The target was an acetolactate synthase sequence from Gammaproteobacteria, possibly a single domain of the protein. Its binding site spanned the face of a β-sheet, an adjoining helix and nearby loops.

Target sequence: MTNNKHNETPVAHLSLICTSNSILLERLLQIVRYRGFQVLNMSSNDLDNGDTEVNFLVKGQAKLTTLKKSLETLIDVQQCYLTDDKAKLATLLEMGFSSMNNPFIGNSAQQQAVG

The starting minibinder, 65 residues long: MTAAERRAGFQARVLLVYSEDLPDDGASKARFRRRLEHYLRFLEKNGIPEAPFAERIAVVRRRLA

A model of the two together, with the target as the first chain:
């Protein structure tokens, strides 16, 4: 008769396009943490135009809309998209022939195909 | 597989997922179209064929039309 909410902490993905600067990633992480989320994974990549593409996988019980608004308040954040929809998360974390394209999945699922 | 090829696959999925719920206004679509254009230039610059991602790219283009 235990409460099952604690075993199902929501997971979300965020995708941002930002103006690059030396403290960008630190600032983004500070906001994510202040809003009550734990970062499960983060990647950042430079774009051709000098901007930075940042992707997060996070977990937490707080409101995602609050996190999104906080991130969008930053002058350096040009685009901020997020989702907690399970079907969309499954697409982003897709397992398959190119599992290395999913930064959140280990090698074991891919290796099971080797006879 | 190179880091660039891994990024190409992941970014195709990101484009597909986030184009689904775009607001139906010109500014939002134009902003996202620039993201698609950057992705296509990234593939070209890195010699990564578009074919494995063609269906996803086509869907994104239709959503931005």

The binder's first helix lay across the sheet and against target helix residues K88, T91 and L92, while its second ran from target Q79 and Y81 toward the D48 loop. All structures and outcomes were computed, and none was measured experimentally. Each trial was built on the best design so far, called the baseline.

In trial 1, Q11->Y, F32->L, R41->W and K45->H were computed to be strongly negative for binding against the starting design. Binder Y11 touched target E53 without the glutamine's hydrogen bond, and H45 gave up the salt bridge to target D48. Binder L32 still met target Y81 and W41 leaned on D48, but this packing apparently could not replace the polar pairings.

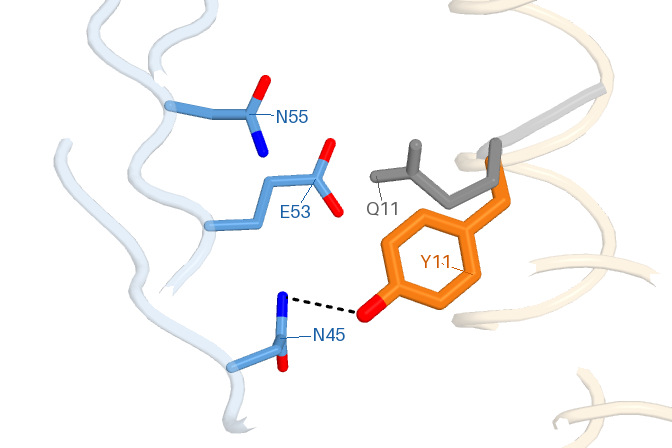
Q11->Y, with the old side chain in gray, the new one in orange, and target N45, E53 and N55 in blue. These views use one predicted model apiece and draw its polar contacts as dashes; some don't hold up in repeat predictions, and the text doesn't count them.

In trial 2, R31->K and H38->L in the second helix were predicted to favor binding, and both entered the baseline. Binder K31 kept the backbone hydrogen bond and packing with target Q79, while position 38 moved its contact from target L47 to N49. Leucine may have suited the helix and the facing loop better, though neither mutation was tested alone.

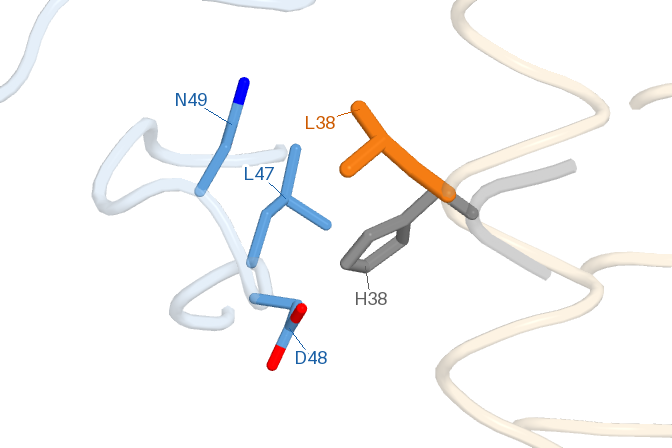
H38->L beside target L47, D48 and N49.

Trial 3 indicated that if R13->M were made, binding would probably be compromised. The arginine had hydrogen bonded to the backbone of target T91 and L92 and rested against E94. Methionine kept contact with target T91 and M95 but had no side-chain donor for backbone carbonyls, which likely explained the loss.

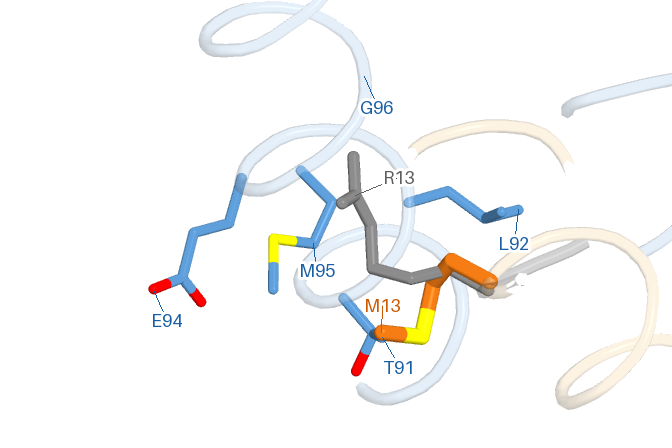
R13->M near target T91, L92, E94 and M95.

With R6->F, L22->H, F32->Y and R34->S installed in trial 4, the design was predicted to be a far inferior binder. Binder H22 only grazed target Y81, although Y32 stayed against it, and positions 6 and 34 had little contact to lose. Target E53 also lost its salt bridge with binder R7 and its packing with Q11, so some damage may have been indirect.

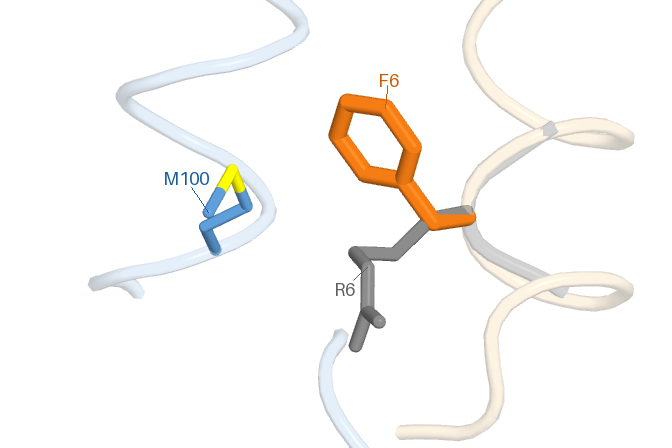
R6->F near target M100, with the old binder laid onto the new pose.

Trial 5 altered the binder by R13->Q and V14->T, and its modelled grip loosened. Glutamine hydrogen bonded to target T91 but did not reproduce arginine's backbone bonds. Threonine merely brushed target L92, where valine had made a hydrophobic contact. Either change could have weakened the hold on the target helix.

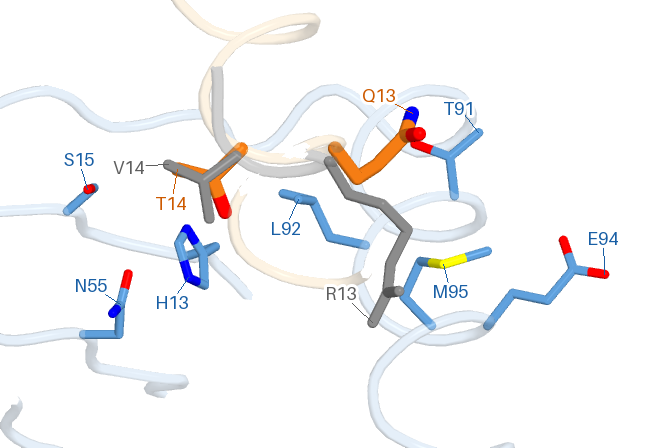
R13->Q and V14->T among target H13, S15, N55, T91, L92, E94 and M95.

Computed against the baseline, trial 6's R7->K, D21->A, R34->K and K45->H were strongly negative for binding. Salt bridges from binder positions 7, 21 and 45 to target E53, K88 and D48, respectively, all disappeared. Hydrogen bonds from K7 to target N45 and from H45 to target D48 seemed poor compensation.

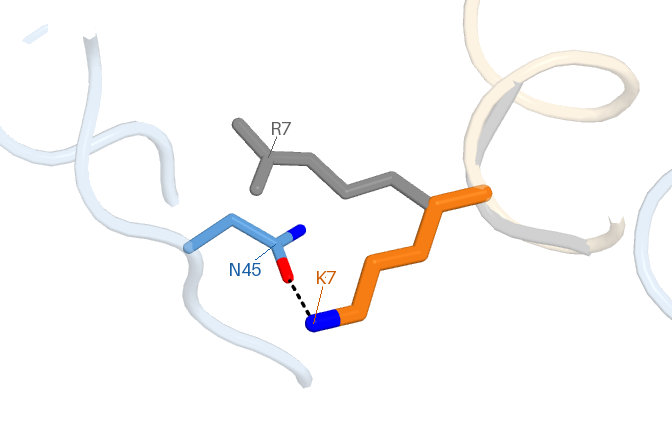
R7->K beside target N45, with the old binder laid onto the new pose.

In trial 7, Y18->L, D21->Q, K31->H and L38->P were predicted to disfavor binding heavily. The binder could not be placed reliably, so no new contacts could be read. Plausible causes included removing the tyrosine from the target sheet, losing the charge facing target K88, and putting proline inside a helix.

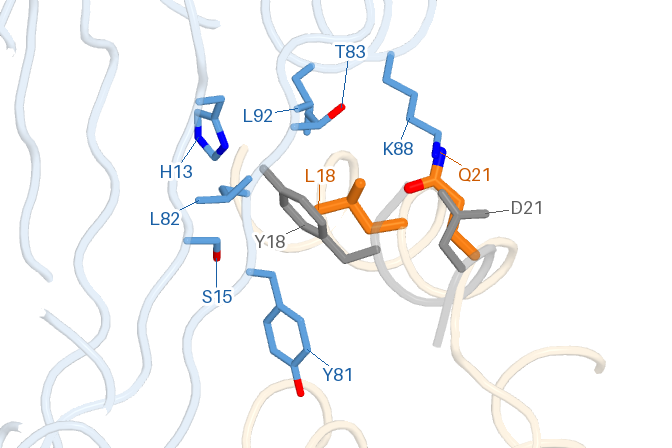
Y18->L and D21->Q laid onto the earlier design's pose, near target H13, Y81, T83 and K88.

If Y18->I were made alone, as in trial 8, binding would probably be severely compromised. The tyrosine had hydrogen bonded to both the backbone and side chain of target H13, while nestling among S15, Y81, L82, T83 and L92. Isoleucine, shorter and without a hydroxyl, reached only Y81, suggesting that this spot needed tyrosine's reach and polar tip.

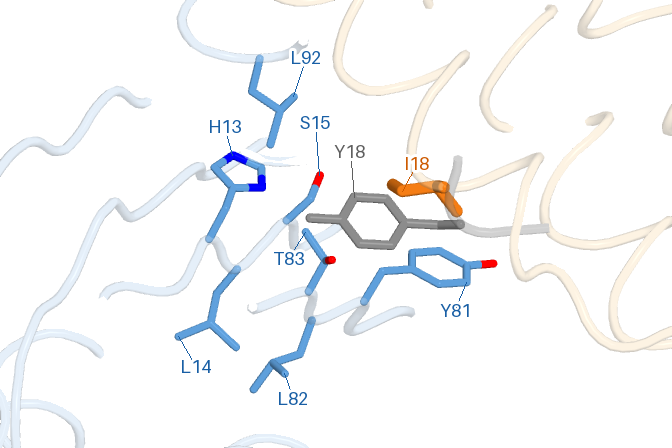
Y18->I among target H13, S15, Y81, L82, T83 and L92.

With R7->N and Y18->K installed in trial 9, the design was expected to be a far inferior binder. No dependable arrangement of the complex emerged. A flexible, charged lysine was presumably a poor substitute for the aromatic ring, though the shortened side chain at position 7 may have contributed.

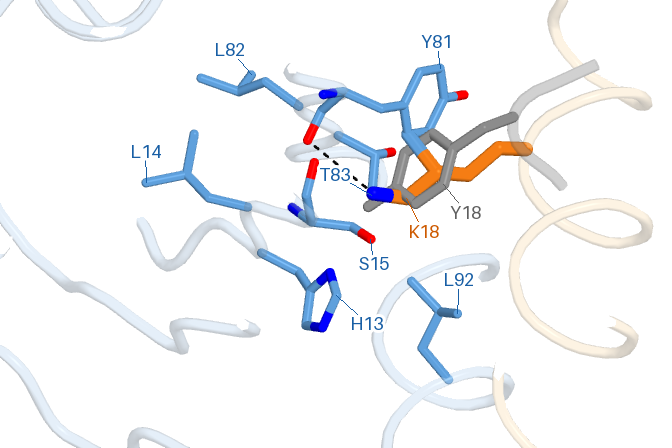
Y18->K with target H13, S15, Y81, L82, T83 and L92.

Trial 10 altered the binder by R7->N alone, and its predicted grip loosened. Arginine had lain along target N45, hydrogen bonded to the D46 backbone and formed a salt bridge with E53. Asparagine scarcely reached N45 and the binder shifted, which suggested that length mattered here.

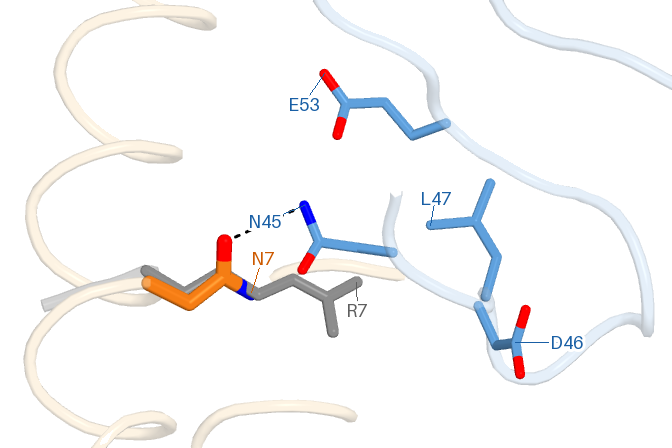
R7->N near target N45, D46, L47 and E53.

In trial 11, R13->N and L22->A were computed to be negative for binding relative to the baseline. Asparagine kept a hydrogen bond to the backbone of target T91 but not L92, and alanine nearly lost touch with target Y81. Both replacements were probably too short, but their effects could not be separated.

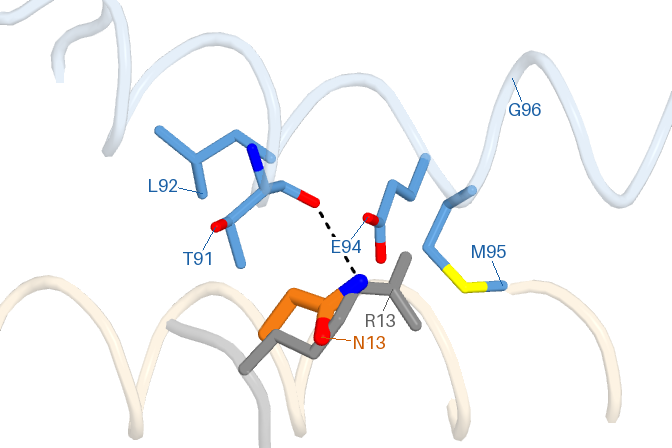
R13->N beside target T91, L92, E94 and M95.

In trial 12, R35->W within the binding region was predicted to favor binding, and it joined the baseline. Arginine had hydrogen bonded to target S15 and touched I17. Tryptophan spread over target S15, I17, E53 and Y81 and donated a hydrogen bond to E53. Covering the sheet with a broad ring apparently outweighed the loss of binder R7's salt bridge and of packing by Q11 and L22.

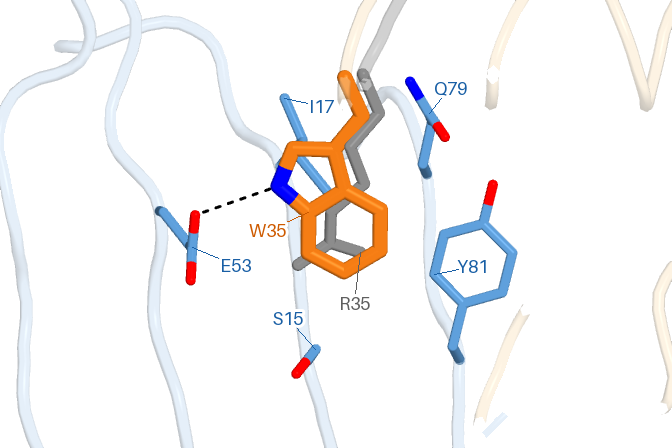
R35->W with target S15, I17, E53, Q79 and Y81.

If trial 13's F10->M, Y18->F, K31->L and R41->E were made, binding would probably be badly compromised. Phenylalanine retained much of tyrosine's packing but lost the hydrogen bonds to target H13. Binder R41 had by then formed a salt bridge with target D48, which the like-charged glutamate could not keep. The binder shifted, M10 met target M95 instead of N55, and L31 held target Q79 only through the backbone, so no single cause stood out.

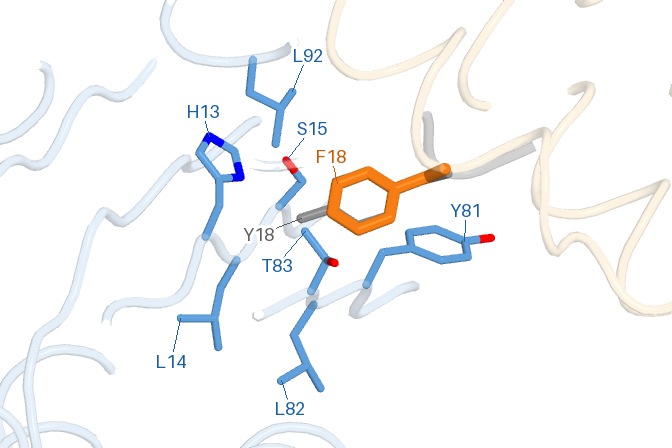
Y18->F among target H13, S15, Y81, L82 and T83.

With R41->S and K45->R installed in trial 14, the design was predicted to be a roughly equivalent binder, and the baseline stayed unchanged. Serine replaced a salt bridge to target D48 with a hydrogen bond, while R45 preserved the lysine's charge pairing. The aspartate seemed about equally well served either way.

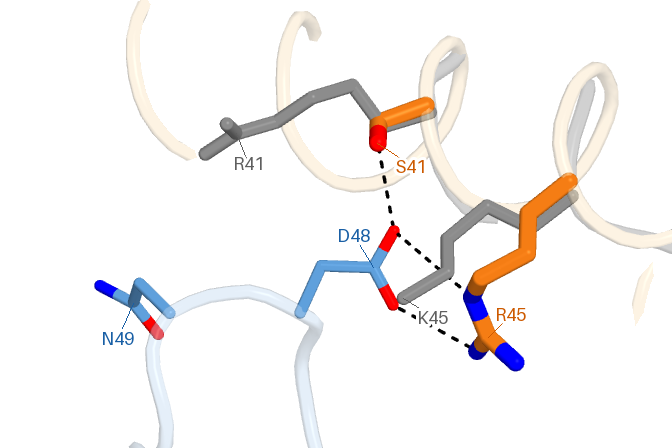
R41->S and K45->R beside target D48 and N49.

Trial 15 altered the binder by F10->L, V17->E, F32->H and L38->S, and its modelled grip loosened greatly. No trustworthy placement was found. The original residues had covered, in order, target N55, the helix around L92, Y81 and the D48 loop. Making them smaller or more polar together probably removed too much hydrophobic surface.

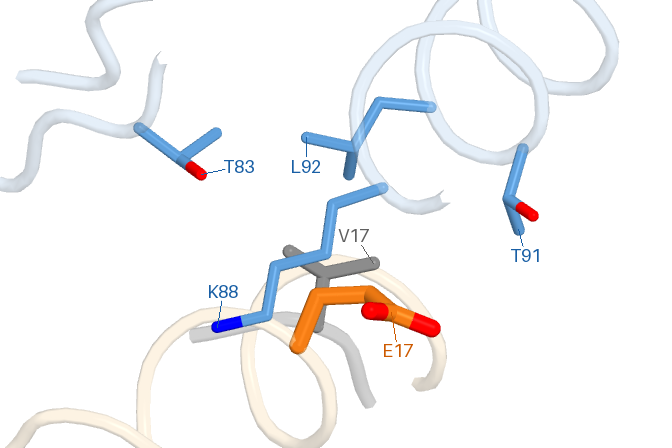
V17->E near target T83, K88, T91 and L92.

Computed against the baseline, trial 16's K31->R, F32->E, R41->E and K45->R were strongly negative for binding. The binder sat differently, and the mutated positions lost their hold on target Q79, Y81 and D48. The glutamates were the likelier culprits, one replacing an aromatic contact and the other facing an aspartate, but neither was isolated.

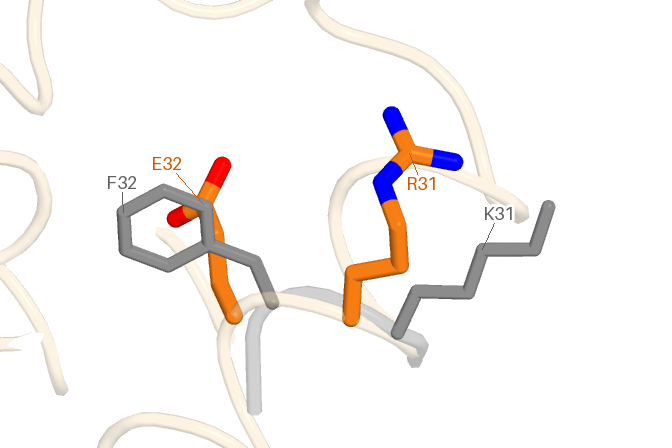
K31->R and F32->E, with the old binder laid onto the new pose and no target residue close enough to draw.

In trial 17, M1->P, L16->A, R41->S and K45->R were predicted to favor binding, and all were kept. Binder S41 and R45 engaged target D48 as in trial 14, where that pair had been neutral. The gain therefore seemed to require one or both of the other mutations. Neither position made steady contact with the target before or after, so the contacts did not explain it.

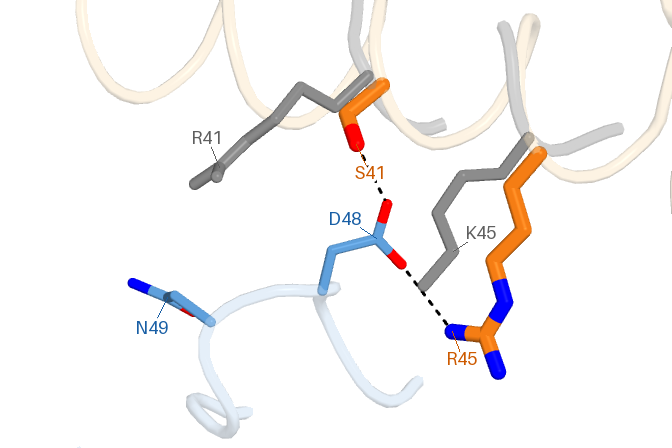
R41->S and K45->R with target D48 and N49.

If R13->L were made, as in trial 18, binding would probably be severely compromised. Leucine lay against target T91, L92 and M95 but forfeited arginine's backbone hydrogen bonds and the salt bridge it now made with E94. The binder shifted, and its W35 lost the hydrogen bond to target E53. As with methionine, nonpolar contact seemed unable to replace the polar anchor.

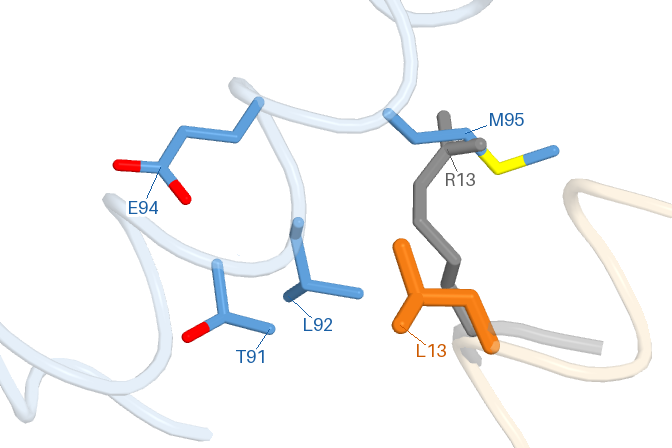
R13->L near target T91, L92, E94 and M95.

The best design came from trial 17 and carried M1->P, L16->A, R31->K, R35->W, H38->L, R41->S and K45->R. It was predicted to bind far better than the start, with a confidently modelled interface.

Final sequence: PTAAERRAGFQARVLAVYSEDLPDDGASKAKFRRWLELYLSFLERNGIPEAPFAERIAVVRRRLA

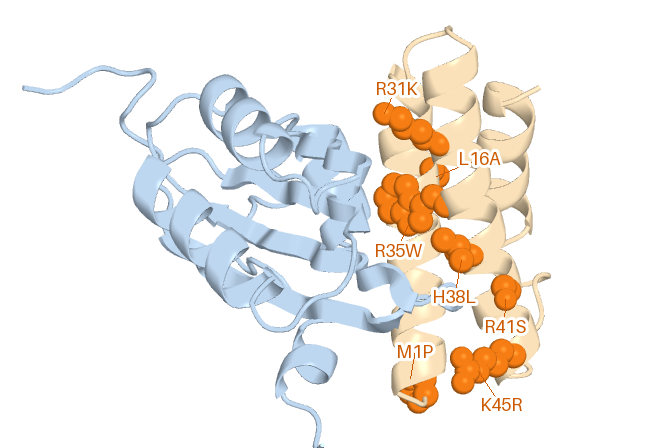
The final complex, with the target in pale blue, the binder in pale orange and side chains that differ from the start as orange spheres.

Overall, the predictions favored a first helix anchored by Y18, with its ring on the sheet and its hydroxyl at target H13, and by long hydrogen-bond donors: R13 at the backbone of target T91 and L92, and R7 at target N45 and D46. On the second helix they favored tryptophan at position 35, covering the sheet and bonding to target E53. Less directly, from combined mutations, they supported hydrophobic residues at binder positions 10, 14, 17, 32 and 38, an acid at 21 facing target K88, and a donor at 41 with a positive charge at 45 facing target D48. They disfavored replacing Y18, shortening R7, and making position 13 shorter or nonpolar, along with combinations that stripped salt bridges or put acids on hydrophobic contacts or opposite target D48.